A two-helix minibinder for a folate-pathway diphosphokinase

A tryptophan, the first of an adjacent pair in a late helix, marked the binding site on 2-amino-4-hydroxy-6-hydroxymethyldihydropteridine diphosphokinase from Actinomycetota. Helices, strands and a loop near the end of the chain completed the surface. All structures and binding changes described here were predicted by a computational model, and none was measured.

Target sequence: MTRIAVGFGSNLGDRRAHLNAGLAALAGHARLIARSSLFESAPVGPVEQGPFLNAVAVFETDREPAAILSDLLAIELGRGRVREVRWGPRTLDLDLLLYGDRAVSDPGLTVPHAELTNRRFALEPLLEAWPDARLPDGTPLSAYLGAVADQEVDRIGSWYVGWWNLLRWRLRAAGRWLPGNPSGCGNPSGC

Starting binder, 65 residues: SAELALLHFEVRVGGHAVAYMEREKEIRAKYGDGEEGQRELEKAWNKFLKSVAAAQARYKRDLRQ

Predicted structure:
């Protein structure tokens, strides 16, 4: 079993729903270990882009990097194809950030991800979910936080809890109810 | 661990919830607010509840191990 980190991003449509759908889909292919909070970054491209939601999840897998990449591409396509009659924009970006302590430089597959140490919106969530993460050469990824500290990235809340409460509210307003949380924890701040 | 079992349960239910919400939008777009639409919404809701019950049962088994 190899520990891997996957970056999740969305800036179109229901960003939380896209991230949650992507997480659930990938958890069917690899064993989920941990997930980060949700982070929001200011748009850095065209003026009309909305802000990104970013997060990282950590998995264990016995599958090779190319097989994982194939899964990520299929999940991204599934989120882009499900919508309207027209071709929709891509709504979910999935990036393989780390694959154990291995370095891979194949066509179309670079791991560690080439921008991992240059992007606070990937690095900070990764270190929240996997504090001891290292590059293949043994360098702790935490050593790069200083170099990206001036990038604007806000930790805005729990990836799961905020969305779960919004869903429960919508469903109860429609006269539907969910079975209770099996942990007994109903308070987002206490979970 | 108990924390990991809960995380797996929450992620499974989250995935089913997104699927339900998207199916709801499809039903309303196709059938509008009529009786046929309401029957399709009830079917989608019952499918979602079955998925949640299955996820809860799996969570309980994971805790016992």
């Amino acid at each position: 079993m190899t520990r891997i980190a996957v970056g999740f991003g969305s800036n179109l449509g229901d960003r939380r729903a896209h991230l949650n759908a992507g997480l659930a889909a990938l958890a069917g292919h690899a064993r989920l270990i941990a997930r980060s909070s949700l982070f929001e970054s200011a748009p850095v491209g065209p003026v009309e882009q909305g802000p990104f939601l970013n997060a990282v999840a950590v998995f264990e897998t016995d599958r090779e990097p190319a097989a994982i990449l194939s899964d990520l591409l299929a999940i991204e396509l599934g989120r882009g194809r499900v919508r309207e009659v027209r071709w929709g924009p891509r709504t979910l970006d999935l990036d393989l950030l780390l694959y154990g302590d291995r370095a891979v430089s194949d066509p179309g597959l670079t791991v560690p991800h080439a921008e991992l140490t240059n992007r606070r919106f990937a690095l900070e969530p990764l270190l929240e979910a996997w504090p001891d993460a290292r590059l293949p050469d043994g360098t702790p990824l935490s050593a790069y936080l200083g170099a990206v500290a001036d990038q604007e990235v806000d930790r805005i809340g729990s990836w799961y809890v905020g969305w779960w409460n919004l869903l429960r509210w919508r469903l109860r307003a429609a006269g539907r109810w969910l079975p209770g949380n099996p942990s007994g924890c109903g308070n987002p701040s206490g979970c | 661990s108990a924390e990991l079992a809960l995380l797996h349960f929450e992620v499974r239910v989250g995935g089913h919830a997104v699927a339900y919400m998207e199916r709801e939008k499809e039903i309303r777009a196709k059938y509008g607010d009529g009786e046929e639409g309401q029957r399709e919404l009830e079917k989608a809701w019952n499918k979602f509840l079955k998925s949640v019950a299955a996820a809860q049962a799996r969570y309980k088994r994971d805790l016992r191990q």

The binder's first helix reached from the target's strand residues Arg31 to Arg35 across Trp163 and Trp164 to Arg79. Its second helix lay along the target's Leu171 and the following loop. Each step mutated the baseline, meaning the best binder so far.

Step 1. Gly14 to Ala with Gln56 to Ile made the modelled interaction much weaker. Position 14, in the first helix, only grazed the target's Trp163 either way. In the second helix, Gln56 had hydrogen-bonded to the backbone of the target's Gly180, which isoleucine's side chain cannot do. The binder's Val18 and Met21 also left Trp163, although its Glu10 and Val13 moved onto it. The lost hydrogen bond was a plausible contributor.

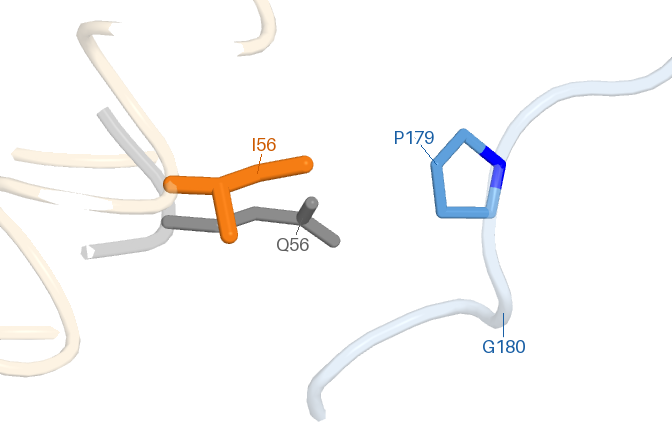
Gln56 to Ile beside the target's Pro179 and Gly180, with the old side chain gray, the new one orange and target residues blue. Here and below, any dashes link polar atoms that lie close in one sampled model; the description keeps to bonds found in a majority of the models.

Step 2. Leu4 to Ala with Glu26 to Ala was predicted to weaken binding greatly, and the model could not place the variant reliably. Leu4 had rested against the target's Ile33, whereas Glu26 had no regular partner. Alanine was perhaps too short to cover that hydrophobic strand residue.

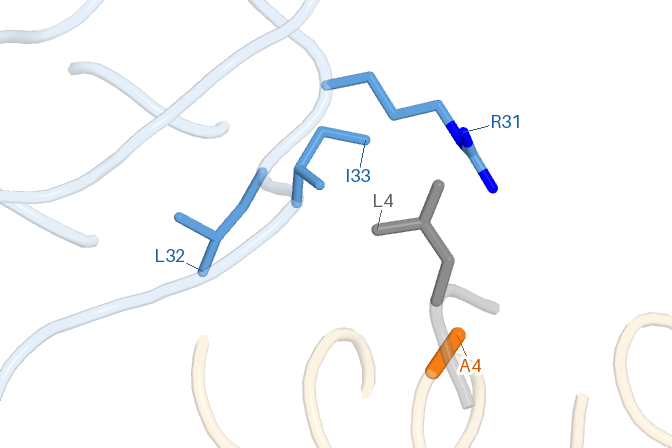
Leu4 to Ala near the target's Arg31, Leu32 and Ile33.

Step 3. With Ala2 to Lys and Leu4 to Ile, the modelled interaction got stronger. Isoleucine kept the hydrophobic contact with the target's Ile33, position 2 stayed clear of the interface, and the binder's Met21 lost its contact with the target's Leu167. These contacts did not explain the gain. Both mutations entered the baseline.

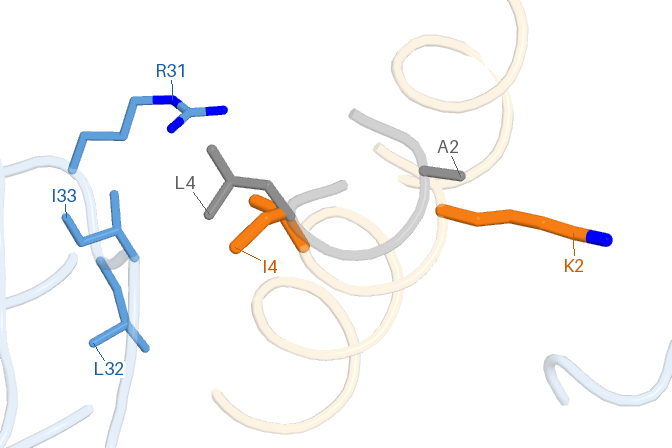
Leu4 to Ile and Ala2 to Lys, shown with the target's Arg31, Leu32 and Ile33.

Step 4. Glu22 to Gln and Leu49 to Tyr sharply weakened predicted binding, leaving the binder's position uncertain. Glu22 had formed a salt bridge with the target's Arg79, and glutamine lacks the necessary charge. Leu49 had lain against the target's Pro179, where a tyrosine ring may have been too bulky. Either could have been responsible.

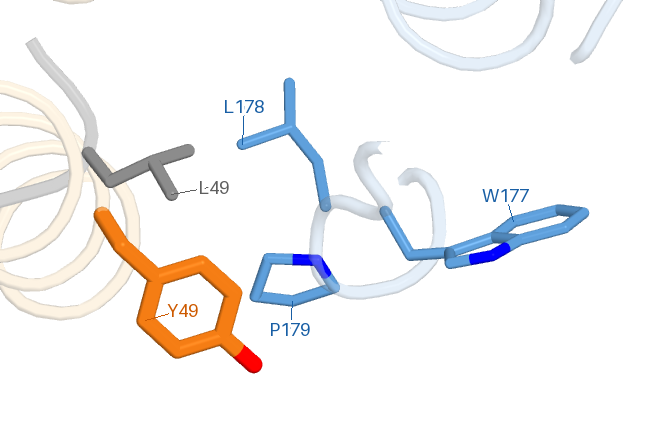
Leu49 to Tyr beside the target's Trp177, Leu178 and Pro179.

Step 5. His8 to Arg with Val13 to Ile gave a far weaker modelled interaction and no dependable arrangement of the complex. His8 had both touched the target's Leu32 and hydrogen-bonded to its backbone, while Val13 had met the target's Trp164. Arginine may have been too long to reproduce that bond, or isoleucine may have crowded the tryptophan.

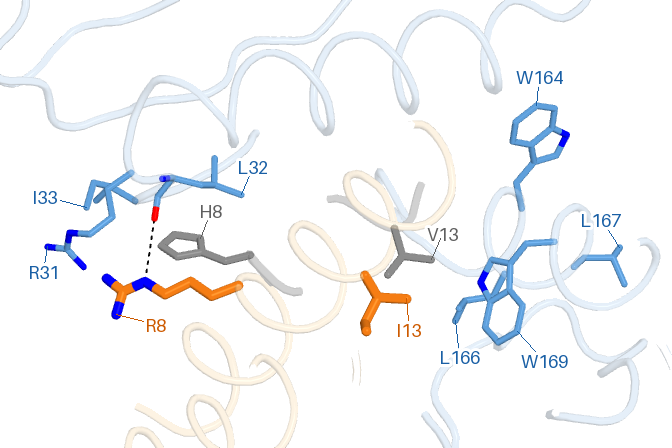
His8 to Arg and Val13 to Ile, with target residues including Leu32 and Trp164.

Step 6. Leu6 to Ala and Tyr59 to Phe were predicted to weaken binding. Tyr59 had packed against the target's Pro182 and Leu6 had brushed it, but neither replacement held a contact. The binder's Phe48 switched from the target's Leu178 to Leu167, and its Phe9 reached the target's Ser183. A looser hold on the loop was a possible cause.

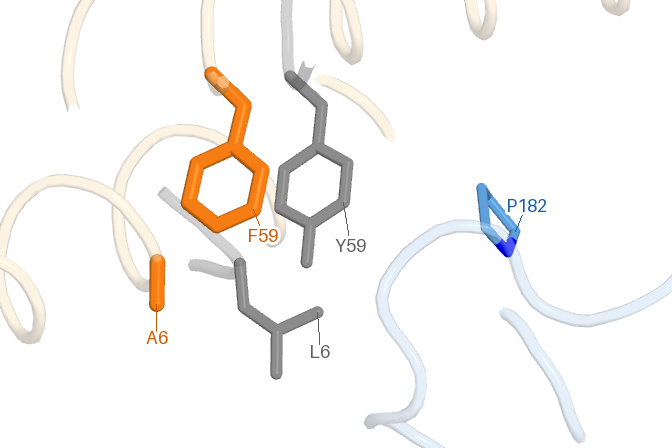
Tyr59 to Phe and Leu6 to Ala around the target's Pro182.

Step 7. Glu22 to Asp with Glu24 to Leu strengthened the modelled interaction. The shorter acid preserved the salt bridge to the target's Arg79, while position 24 gave up a marginal contact with the target's Arg170. The binder shifted: its Leu7 gained the target's Ala34, and its Phe9 moved from Pro182 to Leu178 and Pro179, although contacts with the target's Leu167 and Arg176 were lost. The new seating may have accounted for the gain, and both mutations were kept.

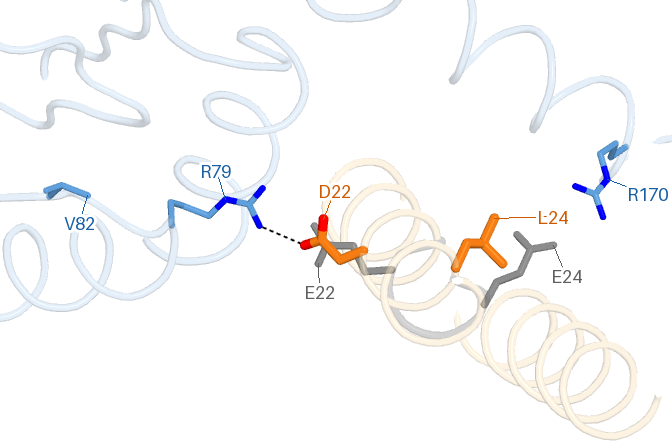
Glu22 to Asp and Glu24 to Leu, with the target's Arg79, Val82 and Arg170.

Step 8. After Leu6 to Ala and Met21 to Ile, predicted binding was much weaker. Leu6 had by now settled on the target's Pro179 and Met21 lay on its Trp163, and both contacts vanished. The binder's Ala17 also left the target's Trp164, though its Val11 gained Tyr160. Small alanine and branched isoleucine probably lacked the reach of the original side chains.

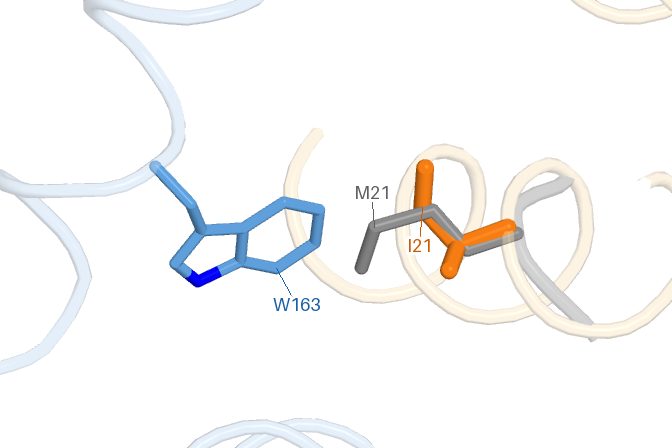
Met21 to Ile beside the target's Trp163.

Step 9. Glu3 to Arg with Gly14 to Ala was predicted to strengthen binding. Position 3 made no lasting contact before or after. Where glycine had only skimmed the target's Asn20 and Trp164, alanine's methyl group packed against both, and the binder's Val13 gained the target's Leu178. Alanine probably filled a small gap and also favors helices. It had accompanied a loss in step 1, so its value seemed to depend on the pose or the partner mutation. Both mutations were carried forward.

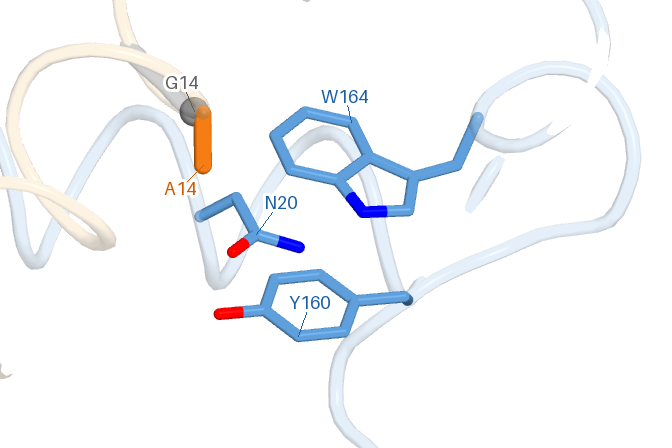
Gly14 to Ala among the target's Asn20, Tyr160 and Trp164.

Step 10. Arg3 to Trp and Val11 to Leu left the modelled interaction far weaker, with no trustworthy binding geometry. Arg3 had been outside the interface, but Val11 had nestled among the target's Leu23, Ala24 and Leu32. Overfilling this hydrophobic recess was the likelier explanation, though the tryptophan could not be excluded.

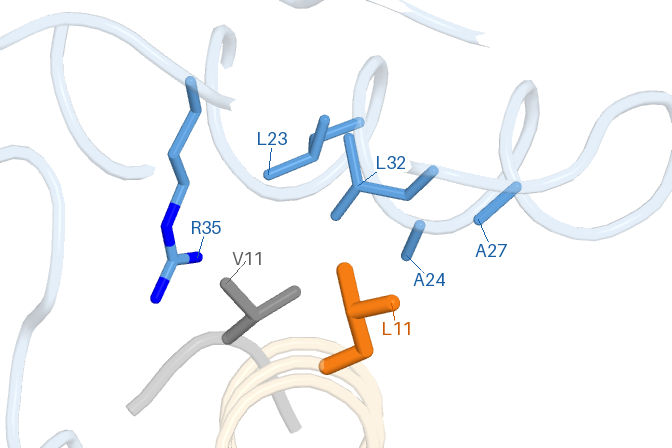
Val11 to Leu with the target's Leu23, Ala24, Ala27, Leu32 and Arg35.

Step 11. Leu7 to Val with Phe9 to Leu brought a large fall in predicted binding. Leu7 had covered the target's Leu32, Ala34 and Arg35, whereas valine only grazed Leu32 and Arg35. Leucine at position 9 kept the target's Pro179 but lost Trp177, and the binder's Val11 came off Leu32. The smaller side chains apparently left both strand and loop poorly covered.

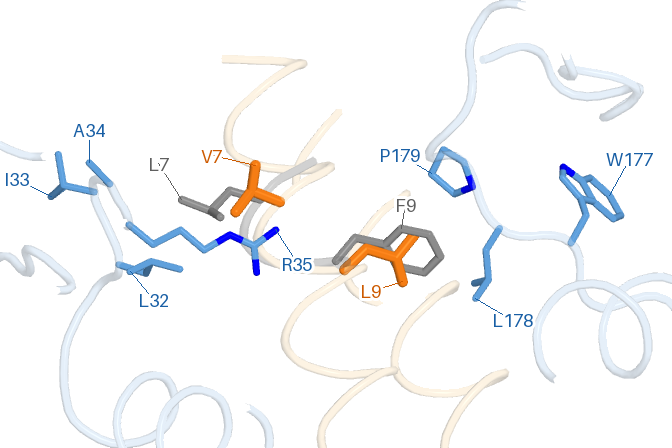
Leu7 to Val and Phe9 to Leu, with the target's Leu32 to Arg35 and Trp177 to Pro179.

Step 12. Ile4 to Asp and Gln56 to Asp made the modelled interaction weaker. Asp4 traded light contact with the target's Arg31, Leu32 and Ile33 for a salt bridge to Arg31. Gln56 had lain against the target's Arg176 and hydrogen-bonded to the Trp177 backbone, and the shorter aspartate did neither. The binder moved, gaining contacts with the target's Tyr160 but losing some with Leu32, Ala34 and Leu178. The added charge pair seemingly could not offset these losses.

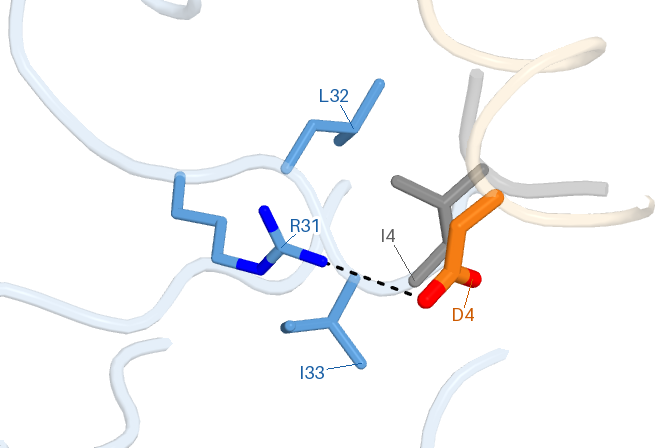
Ile4 to Asp beside the target's Arg31, Leu32 and Ile33.

Step 13. Glu10 to Leu with Ala14 to Val was predicted to weaken binding severely, and no convincing complex emerged. Glu10 had made a salt bridge to the target's Arg35, hydrogen-bonded to Tyr160 and touched Pro179. Leucine could supply neither polar interaction, and valine may have exceeded the space beside the target's Asn20 and Trp164.

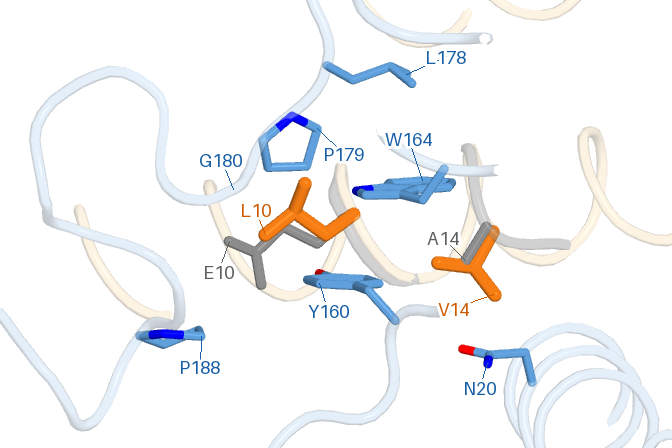
Glu10 to Leu and Ala14 to Val, overlaid on the baseline pose, with target residues including Asn20, Tyr160 and Trp164.

Step 14. Leu49 to Glu and Gln56 to Glu left the modelled interaction essentially unchanged. Position 49 exchanged packing on the target's Ala174 for glancing contacts with Leu171 and Arg176. Glu56 formed a salt bridge with Arg176 in place of glutamine's packing and backbone hydrogen bond. Gains and losses may have cancelled, and the baseline stood.

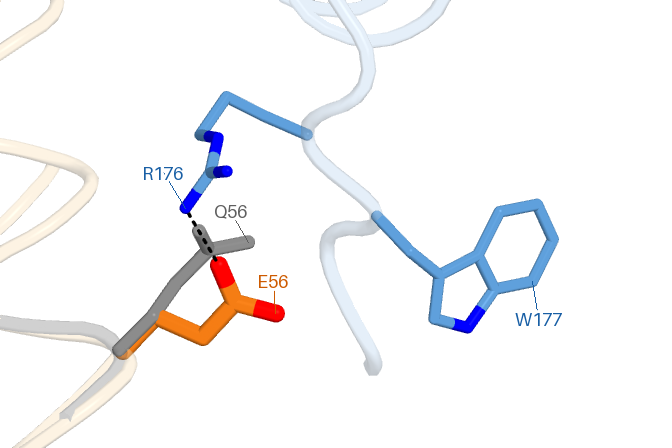
Gln56 to Glu near the target's Arg176 and Trp177.

Step 15. Glu42 to Lys with Ala53 to Asp made no appreciable difference to predicted binding. Position 42 remained away from the target. Ala53 had scarcely reached the target's Arg176, but Asp53 formed a salt bridge with it, and the binder's Leu49 also packed against it. The cost of stripping water from the charges may have offset their attraction. Neither mutation was kept.

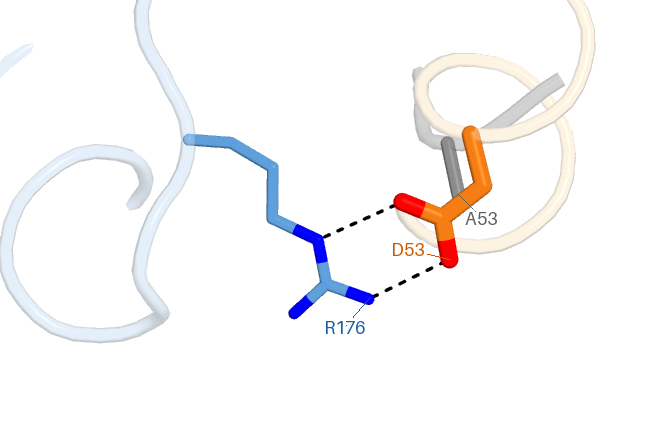
Ala53 to Asp beside the target's Arg176.

Step 16. With Glu10 to Asp and Val52 to Ala, the modelled interaction became much weaker and the binder's placement unreliable. Aspartate kept the charge but may have been too short to join the target's Arg35 and Tyr160 as Glu10 had. Alanine also offered less surface where Val52 had met the target's Leu171 and Arg176.

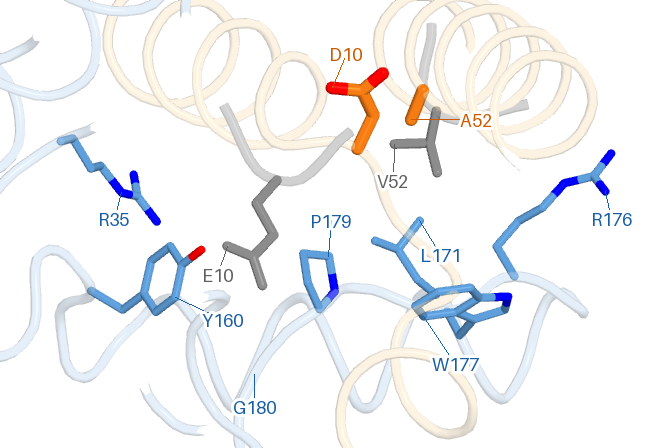
Glu10 to Asp and Val52 to Ala, overlaid on the baseline pose, with target residues including Arg35, Tyr160, Leu171 and Arg176.

The best design was the one from step 9, carrying Ala2 to Lys, Glu3 to Arg, Leu4 to Ile, Gly14 to Ala, Glu22 to Asp and Glu24 to Leu. Its interface was modelled with confidence, and its predicted binding was far stronger than at the start.

Final binder: SKRIALLHFEVRVAGHAVAYMDRLKEIRAKYGDGEEGQRELEKAWNKFLKSVAAAQARYKRDLRQ

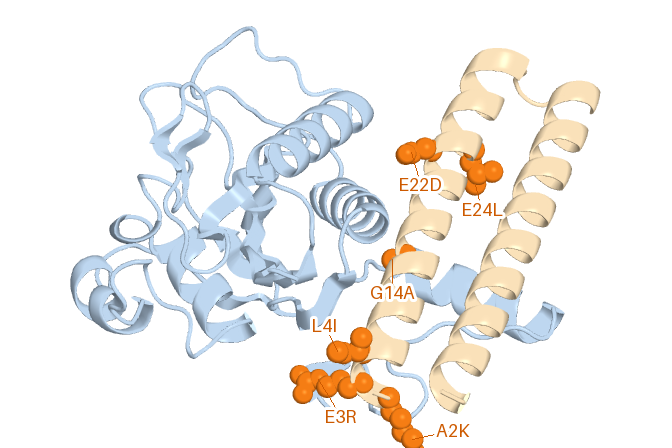
The whole final complex, with the target pale blue, the binder pale orange and side chains that differ from the start as orange spheres.

Because mutations came in pairs, individual preferences remained inferences. The predictions favored a closely fitted hydrophobic face on the binder's first helix: Leu7 on the target's strand, Val11 in the recess by Leu23 and Leu32, Ala14 against Asn20 and Trp164, and Leu6 and Phe9 on Pro179. They also favored a sizeable hydrophobic residue at binder position 4 and methionine at 21. Polar anchors on that helix were His8 for the target's Leu32 backbone, Glu10 for Arg35 and Tyr160, and an acid at 22 for Arg79.

On the second helix, the preferred binder used Trp45, Phe48 and Val52 to cover the target's Leu171, with a long polar side chain, glutamine or glutamate, at 56. Extra salt bridges to the target's Arg31 or Arg176 brought no net predicted gain. The changes to avoid were enlarging binder positions 11 and 13, going beyond alanine at 14, trimming 6, 7, 9, 10 or 52, and removing the charge at 10 or 22.